# An antibody Fv against a Bathyarchaeota RNA-binding protein

The target is an RNA-binding protein from unclassified Candidatus Bathyarchaeota: MAGEKPTVWIGKSGAAASTMNEIKRQLKAQGRVKIRVLRSALHERDMDEIASQVAEETSSSIIEVRGHTFILHKPKEPKKGL

The starting Fv, numbered sequentially along each chain: VH: EVQLVQSGAEVKKPGASVKVSCKASGYDITGHPIYWVRQAPGQGLEWIGEILPLTGKANFNEKFKSRATLTVDTSTSTAYLELSSLRSEDTAVYYCARRPGDGYWGQGTLVTVSS VL: DIQMTQSPSSLSASVGDRVTITCKASQNIGTFVAWFQQKPGKAPKGLIRSASTLESGVPSRFSGSGSGTDFTLTISSLQPEDFATYYCQQYGRKPLTFGQGTKVEIK

Predicted complex (target, then binder):
């Protein structure tokens, strides 16, 4: 596999504001982030639902959903429509 | 520029099926969910479901789950909603939309179900 | 299912007025709220996501606020092109649900 390790974890409380801000920071700095979803977050929602929700919040695209991880990507571009 | 272009208006009889297409252009659709919403005449908006093209997995409003199918053909960048066992109350404008972000919606497809 | 209740159902206002529309969720949904504008015969247009994040290309007179169950869309100085129906939508839990809409008319 890419050998990439998750750098953000989402647990029972979901993607809290601090978690969401860290995801945004890594997307801005590196253009991508690998996120681990703990089993406690999967009681009410599946991986695709969580990944889609986080991608929406961060204005990013989903480039992988595998097991209990997903990867978001955001090109290093100026904001659209400004 | 991002565009979502839907197939044309349809007239169907009760019991038939309809398949509405939504062709995306101006972006890579694989990592962006596409959701489907309808609006009956003079009424508000109702979510039907969504699909993530990357995985092909769909999530549905339970109201539609037994009759709706969402698919995507990534080679043509086209999403599809198929709704079966049509009734007159299914008469509505059907929209596709990209989530998240810029509020890109298709132009809508009027489906009229009448005997 | 999470109900989204908008207030008011309709309002009339003059150009330049500050307009406030509220939306109340039947359960805590964090900040997973979007706002849409729809003009007659047209598809909805996204205004706000994440309760307060302005969509690209939306005029700065539009703003959103709130978290948990109570959410607000504000138009700071109403313009003639702002007459429309406005919808809130929650996307925190399946099924996604919309408010019933608020019709804004210009006097």
């Amino acid at each position: 596999m890419a050998g990439e390790k998750p750098t953000v974890w989402i647990g029972k409380s979901g993607a809290a504001a601090s978690t969401m801000n860290e995801i945004k920071r890594q997307l801005k700095a590196q253009g991508r982030v690998k996120i681990r979803v703990l089993r406690s977050a999967l009681h009410e929602r599946d991986m695709d639902e969580i990944a889609s929700q986080v991608a929406e919040e961060t204005s990013s695209s989903i480039i992988e959903v595998r097991g209990h991880t997903f990867i978001l990507h955001k090109p290093k571009e100026p904001k659209k429509g400004l | 520029e991002v565009q979502l272009v839907q197939s044309g208006a349809e007239v169907k009889k009760p019991g038939a099926s309809v398949k509405v297409s939504c062709k995306a252009s101006g972006y890579d659709i694989t990592g962006h969910p596409i959701y489907w919403v309808r609006q009956a005449p003079g009424q508000g908006l109702e979510w039907i479901g969504e699909i993530l093209p990357l995985t092909g997995k769909a999530n549905f409003n339970e109201k539609f789950k037994s009759r709706a199918t969402l698919t995507v053909d990534t080679s043509t960048s086209t999403a599809y909603l198929e709704l079966s066992s049509l009734r007159s109350e299914d008469t509505a404008v059907y929209y596709c939309a990209r989530r998240p972000g810029d509020g890109y919606w298709g132009q809508g497809t009027l489906v009229t179900v009448s005997s | 299912d999470i109900q989204m209740t908008q207030s008011p159902s309709s309002l009339s206002a003059s150009v330049g007025d500050r307009v406030t529309i509220t939306c109340k969720a039947s359960q805590n949904i964090g900040t997973f709220v979007a706002w849409f504008q729809q003009k007659p015969g047209k598809a909805p247009k996204g205004l706000i996501r994440s309760a307060s994040t302005l969509e690209s290309g939306v005029p700065s007179r539009f703003s959103g606020s709130g978290s948990g169950t109570d959410f607000t869309l504000t138009i700071s100085s109403l313009q003639p092109e702002d007459f429309a129906t406005y919808y809130c939508q929650q996307y925190g839990r399946k099924p996604l649900t919309f408010g019933q809409g608020t019709k804004v008319e210009i006097k």

All structures and binding outcomes here come from computation, and none has been measured.

## The target's helix and adjoining strand

VL Ser50 hydrogen-bonds to target Glu57. Is a variant with glycine in its place going to bind worse? No, predicted binding is about equal. The glycine backbone bonds to Glu57 instead, which may cover for the lost hydroxyl. The starting Fv remains the working design.

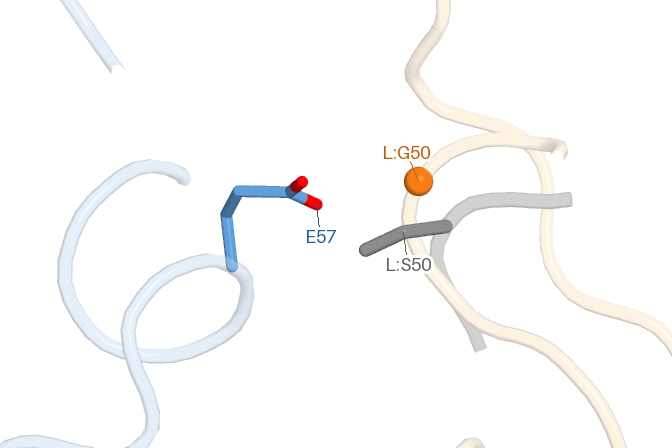
Glycine in place of VL Ser50 beside target Glu57, with the old side chain gray, the new residue orange and the target blue. Throughout, dashed lines are the polar contacts of just the one model drawn; the text goes by what most predictions agree on, which may be fewer bonds.

VH His32 rests against target Ser61, and VH Arg99 forms a salt bridge with target Glu56. Would serine in place of His32 and tyrosine in place of Arg99 be expected to raise or lower binding? Lower it sharply, most likely. The variant cannot be placed reliably on the target. Losing the charge pair is a plausible cause, but either substitution could be responsible.

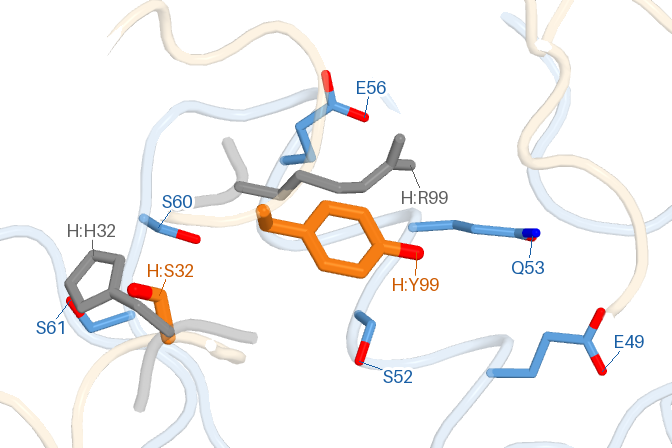
Serine in place of VH His32 and tyrosine in place of VH Arg99, with target Glu56 and Ser61.

VH Leu54 lies along target Ile62, Ile63 and Glu64, while VH Pro100 touches target Glu56. Would phenylalanine in place of Leu54 and asparagine in place of Pro100 hurt the grip? No, modelled binding holds steady. Phenylalanine loses the Ile62 contact, while asparagine touches target Ala55 and hydrogen-bonds with Glu56 and Ser60. Gains and losses may cancel, and neither substitution is kept.

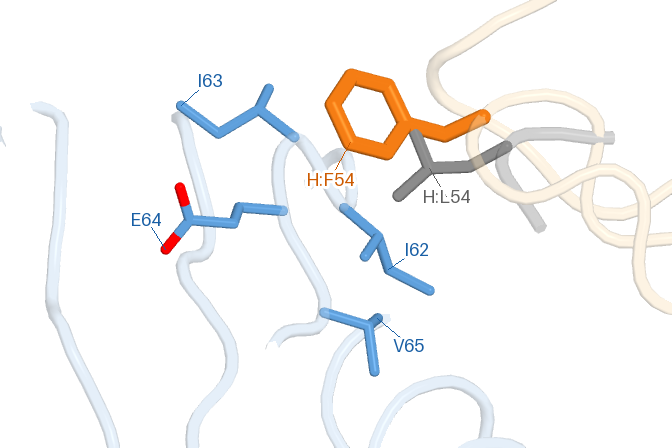
Phenylalanine in place of VH Leu54, with target Ile62 through Val65.

VH Gly31 pairs its backbone with that of target Ile62. Is a variant with methionine in its place going to bind worse? Yes, it is predicted to. No dependable bound structure emerges, so contacts cannot explain the loss.

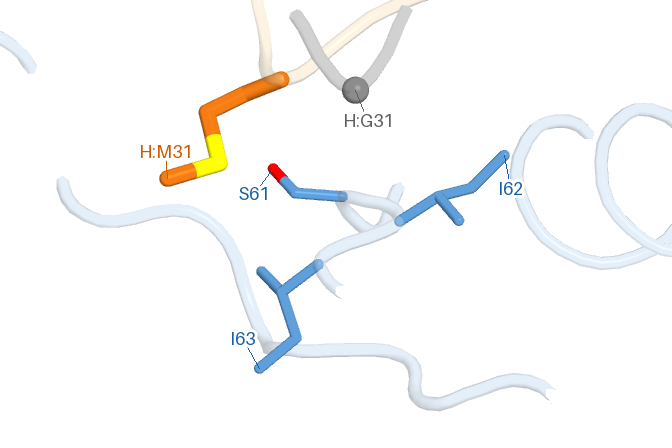
Methionine in place of VH Gly31, with target Ser61, Ile62 and Ile63.

Would glycine in place of VH Pro100, which leans on target Glu56, raise or lower predicted binding? Raise it, and this variant becomes the working design. Glycine only grazes Glu56, and VL Arg93 comes near the similarly charged target Arg45, so the contacts offer no clear reason. Removing the rigid ring may let the loop settle more easily.

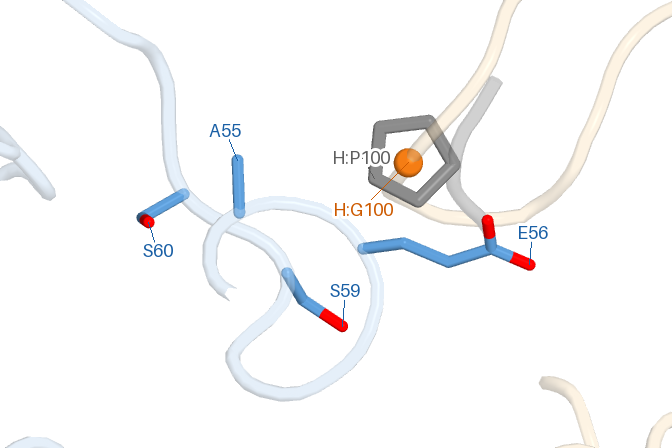
Glycine in place of VH Pro100, with target Ala55, Glu56, Ser59 and Ser60.

## The target's acidic face

VH Asn59 brushes target Asp46 and Glu49, and VH Gly100 scarcely meets target Glu56. Would tyrosine in place of Asn59 and arginine in place of Gly100 hurt the grip? No, computed binding stays level, and the pair is not kept. Tyrosine hydrogen-bonds to Asp46 and lies against target Asp48 and Glu49, while arginine reaches target Ser59. A lost bond between the VL Gly92 backbone and target Arg45 may offset these additions.

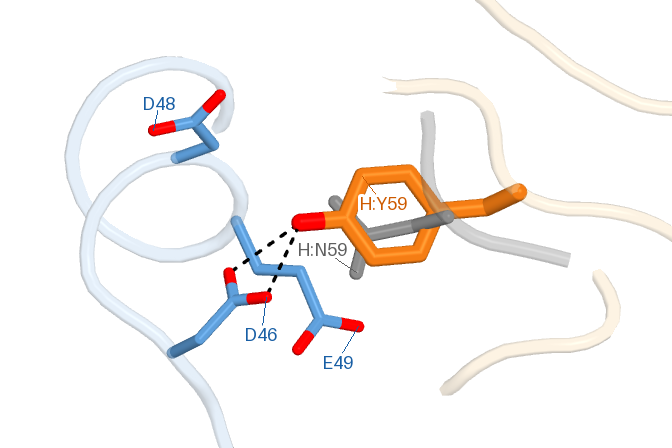
Tyrosine in place of VH Asn59, with target Asp46, Asp48 and Glu49.

VH Arg99 touches target Ser52 and salt-bridges to target Glu56. Is a variant with lysine in its place going to bind worse? No, about equally in the prediction. Lysine preserves the bridge and hydrogen-bonds to Ser52, suggesting that either positive side chain serves. Arginine stays.

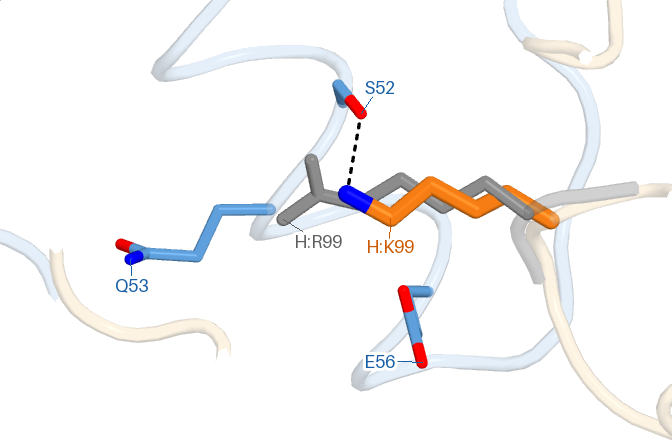
Lysine in place of VH Arg99, with target Ser52, Gln53 and Glu56.

Would glutamine in place of VL Ser50, a hydrogen-bond partner of target Glu57, be expected to raise or lower binding? Neither, so serine remains. Glutamine touches Glu57 without the bond, and VL Lys94 gains a salt bridge to target Glu49. The serine hydroxyl again seems dispensable.

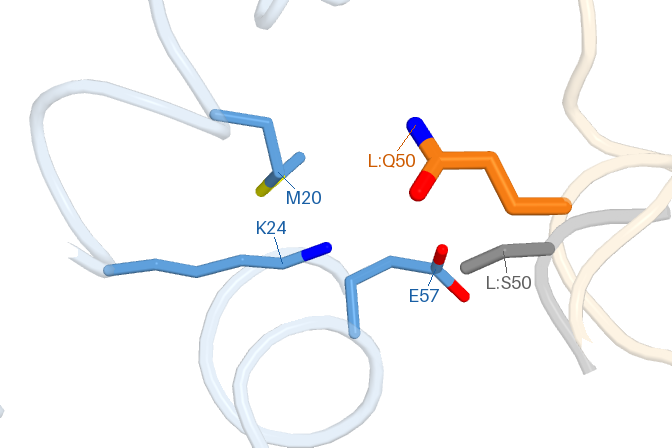
Glutamine in place of VL Ser50, with target Met20, Lys24 and Glu57.

VL Phe32 sits against target Gln53 and Glu57. Would glutamate in its place hurt the grip? No, binding is expected to hold. Glutamate hydrogen-bonds to Gln53 and VL Lys94 bridges to target Glu49, perhaps balancing repulsion from Glu57. The working design keeps phenylalanine.

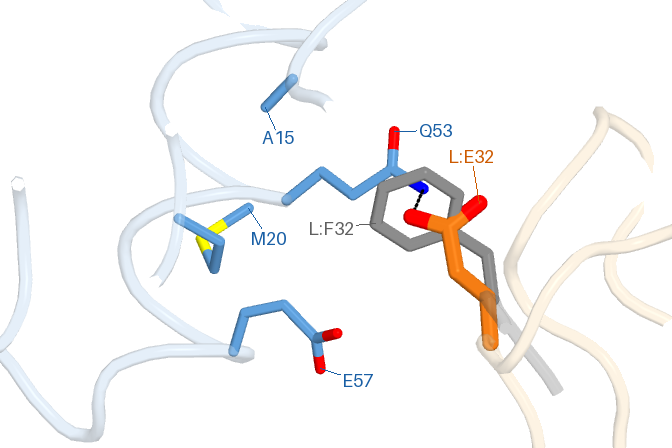
Glutamate in place of VL Phe32, with target Ala15, Met20, Gln53 and Glu57.

VH Thr55 hydrogen-bonds to target Asp48 and touches target Val65. Is a variant with methionine in its place going to bind worse? No, modelled binding is much the same, and threonine stays. Methionine touches both residues without the bond, while VH Lys57 and VH Asn59 make new polar contacts with Asp48 that may compensate.

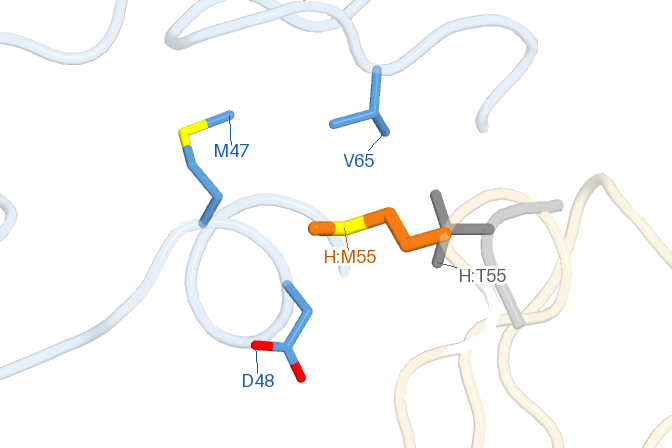
Methionine in place of VH Thr55, with target Met47, Asp48 and Val65.

## The VH loops and CDR-L1

VH Gly31 meets target Ile62 backbone to backbone. Would lysine in its place raise or lower predicted binding? Raise it greatly, and lysine joins the working design. The backbone bond survives, and the side chain lies against target Ser61 and Ile63. Hydrogen bonds also appear from VH Asn59, VH Gly100 and VL Thr31 to target Asp46, Glu56 and Glu57, respectively. Since methionine is also long yet fares poorly, the charged tip probably matters on this acidic surface, though it forms no salt bridge.

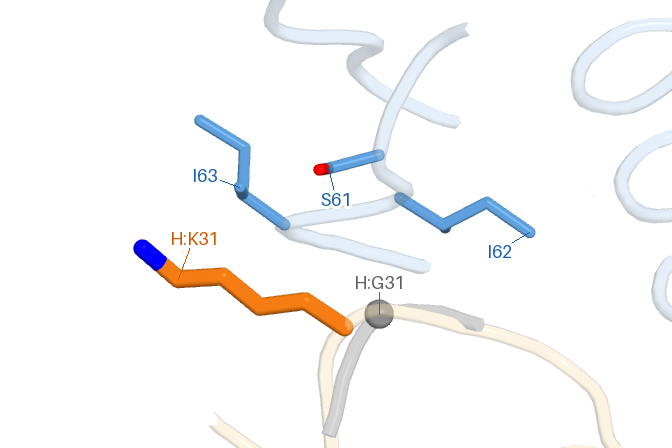
Lysine in place of VH Gly31, with target Ser61, Ile62 and Ile63.

The VH Gly100 backbone now hydrogen-bonds to target Glu56. Would lysine in its place hurt the grip? Yes, predicted binding weakens severely, with no trustworthy bound arrangement. Arginine is tolerated in the earlier paired variant, so crowding may arise only with the loop's present fit.

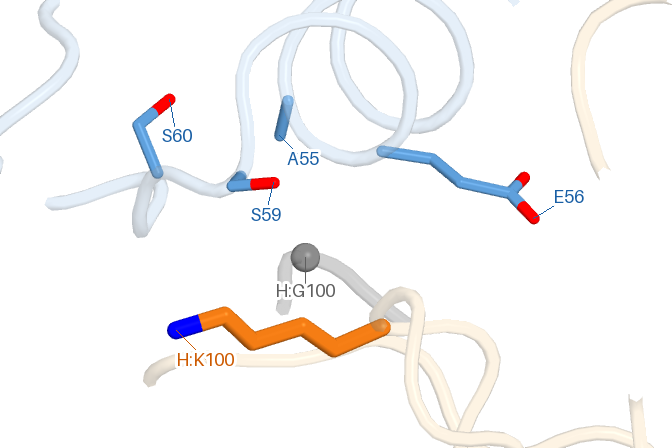
Lysine in place of VH Gly100, with target Ala55, Glu56, Ser59 and Ser60.

VH Thr30 and VH Gly101 only skim target Ile62 and Ser59, respectively. Is a variant with aspartate in place of Thr30 and asparagine in place of Gly101 going to bind worse? Yes, far worse by prediction. Both contacts remain faint. Elsewhere, VH Asn59 loses its bond to target Asp46 and VL Arg93 gains a bridge to target Glu44, which hardly explains so large a drop. Added negative charge or an altered loop shape could be responsible.

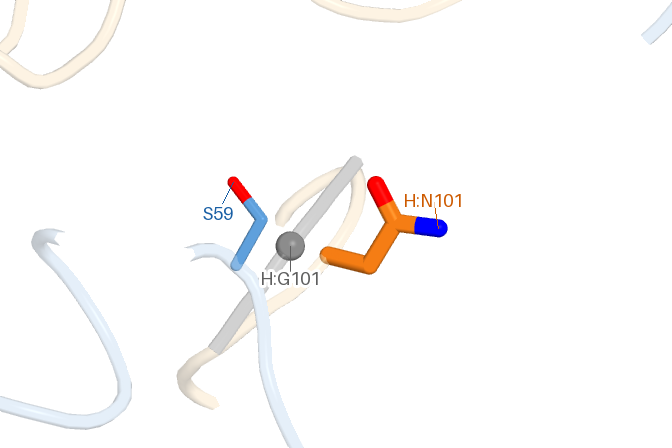
Asparagine in place of VH Gly101, with target Ser59.

Would alanine in place of VH Gly100, whose backbone bonds to target Glu56, be expected to raise or lower binding? Lower it a great deal, most likely. Alanine makes no lasting contact, and the bond from VH Asn59 to target Asp46 disappears. In this working design, the loop may need a shape or close approach that only glycine allows.

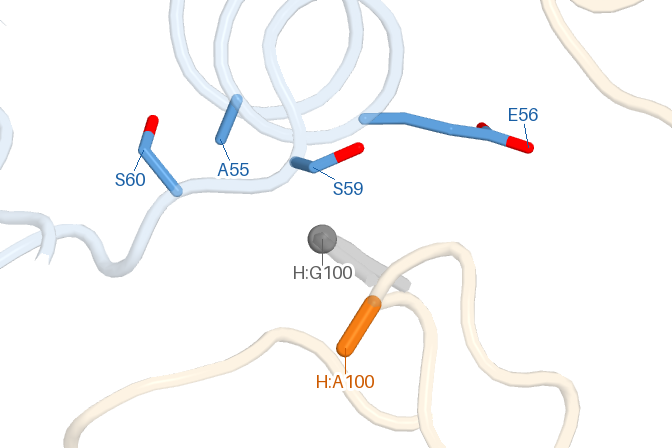
Alanine in place of VH Gly100, with target Ala55, Glu56, Ser59 and Ser60.

VH Leu52 nestles against target Asp48 and Ile62, and VL Thr31 hydrogen-bonds to target Glu57. Would tyrosine in place of Leu52 and aspartate in place of Thr31 hurt the grip? Yes, computed binding falls steeply, and the Fv's placement becomes uncertain. The ring may be too bulky or the aspartate may repel Glu57, but the two effects cannot be separated.

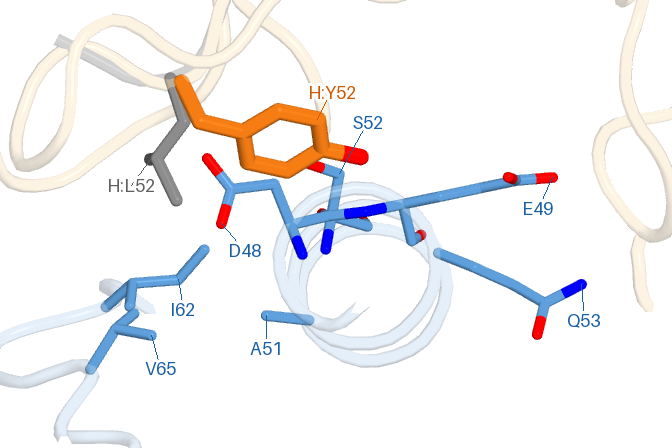
Tyrosine in place of VH Leu52, overlaid on the working design's pose, with target Asp48, Ser52, Ile62 and Val65.

## CDR-L3 and CDR-H1

VL Lys94 forms a salt bridge with target Glu49. Is a variant with arginine in its place going to bind worse? No, about equally in the model, so it is not adopted. Arginine stays in contact with Glu49 but bridges to target Asp46, which loses its bond to VH Asn59. This looks like an even trade.

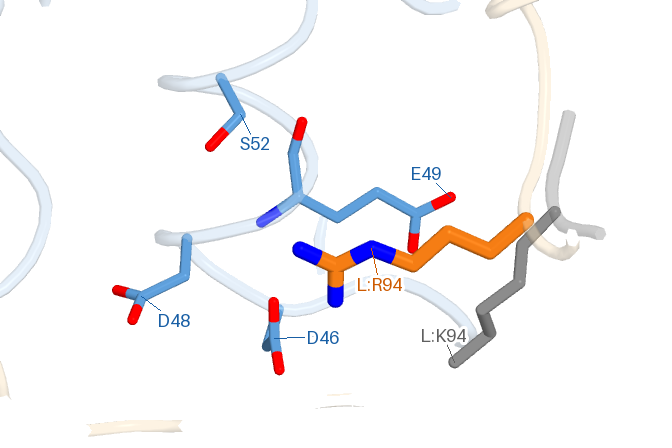
Arginine in place of VL Lys94, with target Asp46, Asp48, Glu49 and Ser52.

VH Lys31 lies against target Ser61 and Ile63 and shares a backbone bond with target Ile62. Would aspartate in its place raise or lower predicted binding? Lower it. The backbone bond persists but the packing vanishes, consistent with a preference for both reach and positive charge.

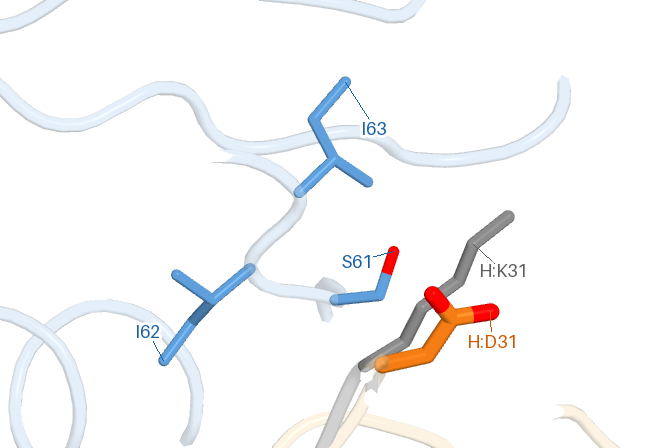
Aspartate in place of VH Lys31, with target Ser61, Ile62 and Ile63.

The VL Gly92 backbone bonds to target Gln53, and VL Lys94 bridges to target Glu49. Would phenylalanine in place of Gly92 and leucine in place of Lys94 hurt the grip? No, they are predicted to improve it, and both are kept. The Gln53 bond remains, leucine touches Glu49 without a bridge, and VL Arg93 settles against target Arg45. VL Arg49 loses its bond to target Ser59 and nears target Lys74. Better loop packing may outweigh the lost polar contacts, though neither substitution can be credited alone.

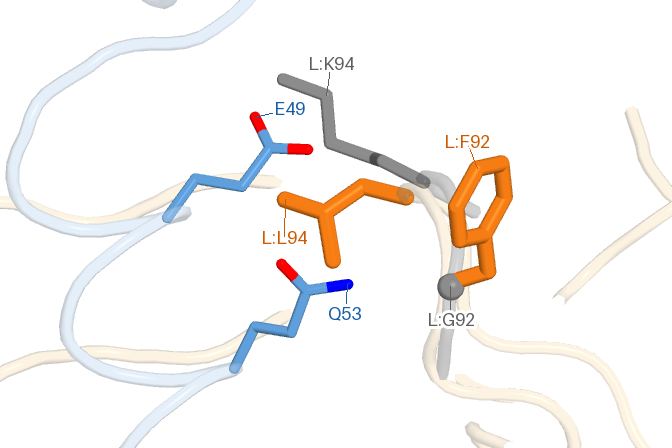
Phenylalanine in place of VL Gly92 and leucine in place of VL Lys94, with target Glu49 and Gln53.

## The whole interface

The best design overall carries VH Lys31, VH Gly100, VL Phe92 and VL Leu94, and is predicted to bind far better than the start: VH: EVQLVQSGAEVKKPGASVKVSCKASGYDITKHPIYWVRQAPGQGLEWIGEILPLTGKANFNEKFKSRATLTVDTSTSTAYLELSSLRSEDTAVYYCARRGGDGYWGQGTLVTVSS VL: DIQMTQSPSSLSASVGDRVTITCKASQNIGTFVAWFQQKPGKAPKGLIRSASTLESGVPSRFSGSGSGTDFTLTISSLQPEDFATYYCQQYFRLPLTFGQGTKVEIK

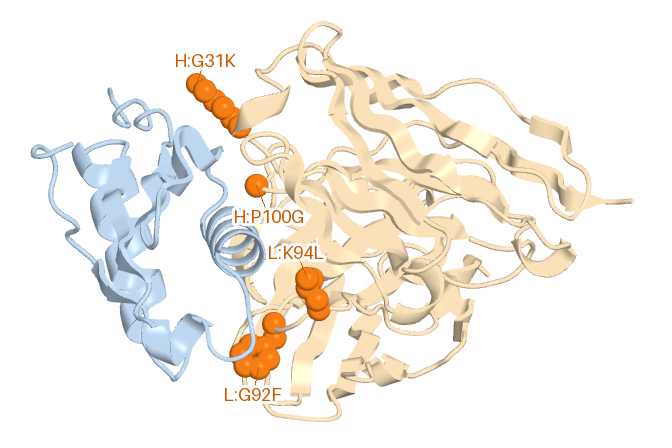
The final complex, with the target pale blue, the binder pale orange and the side chains that differ from the start as orange spheres.

What does this target want from a binder? Along the target strand from Ser61 to Val65, the predictions favor lysine at VH 31, combining backbone pairing with side-chain packing, alongside the nonpolar contacts of VH Leu52 and VH Leu54. On the acidic helix, they favor arginine or lysine at VH 99 facing target Glu56, with glycine at VH 100. VL Thr31 and VL Tyr91 supply hydrogen bonds to target Glu57, and VL Phe92 and VL Leu94 are favored as a pair. VL 32, VL 50 and VH 55 accept the alternatives tried without gain.

The predictions disfavor methionine or aspartate at VH 31 and, once VH Lys31 is present, alanine or lysine at VH 100. They also argue against combining VH Ser32 with VH Tyr99, VH Asp30 with VH Asn101, or VH Tyr52 with VL Asp31. Each of those pairs makes the binder more negative against an acidic surface, although charge is not isolated as the cause.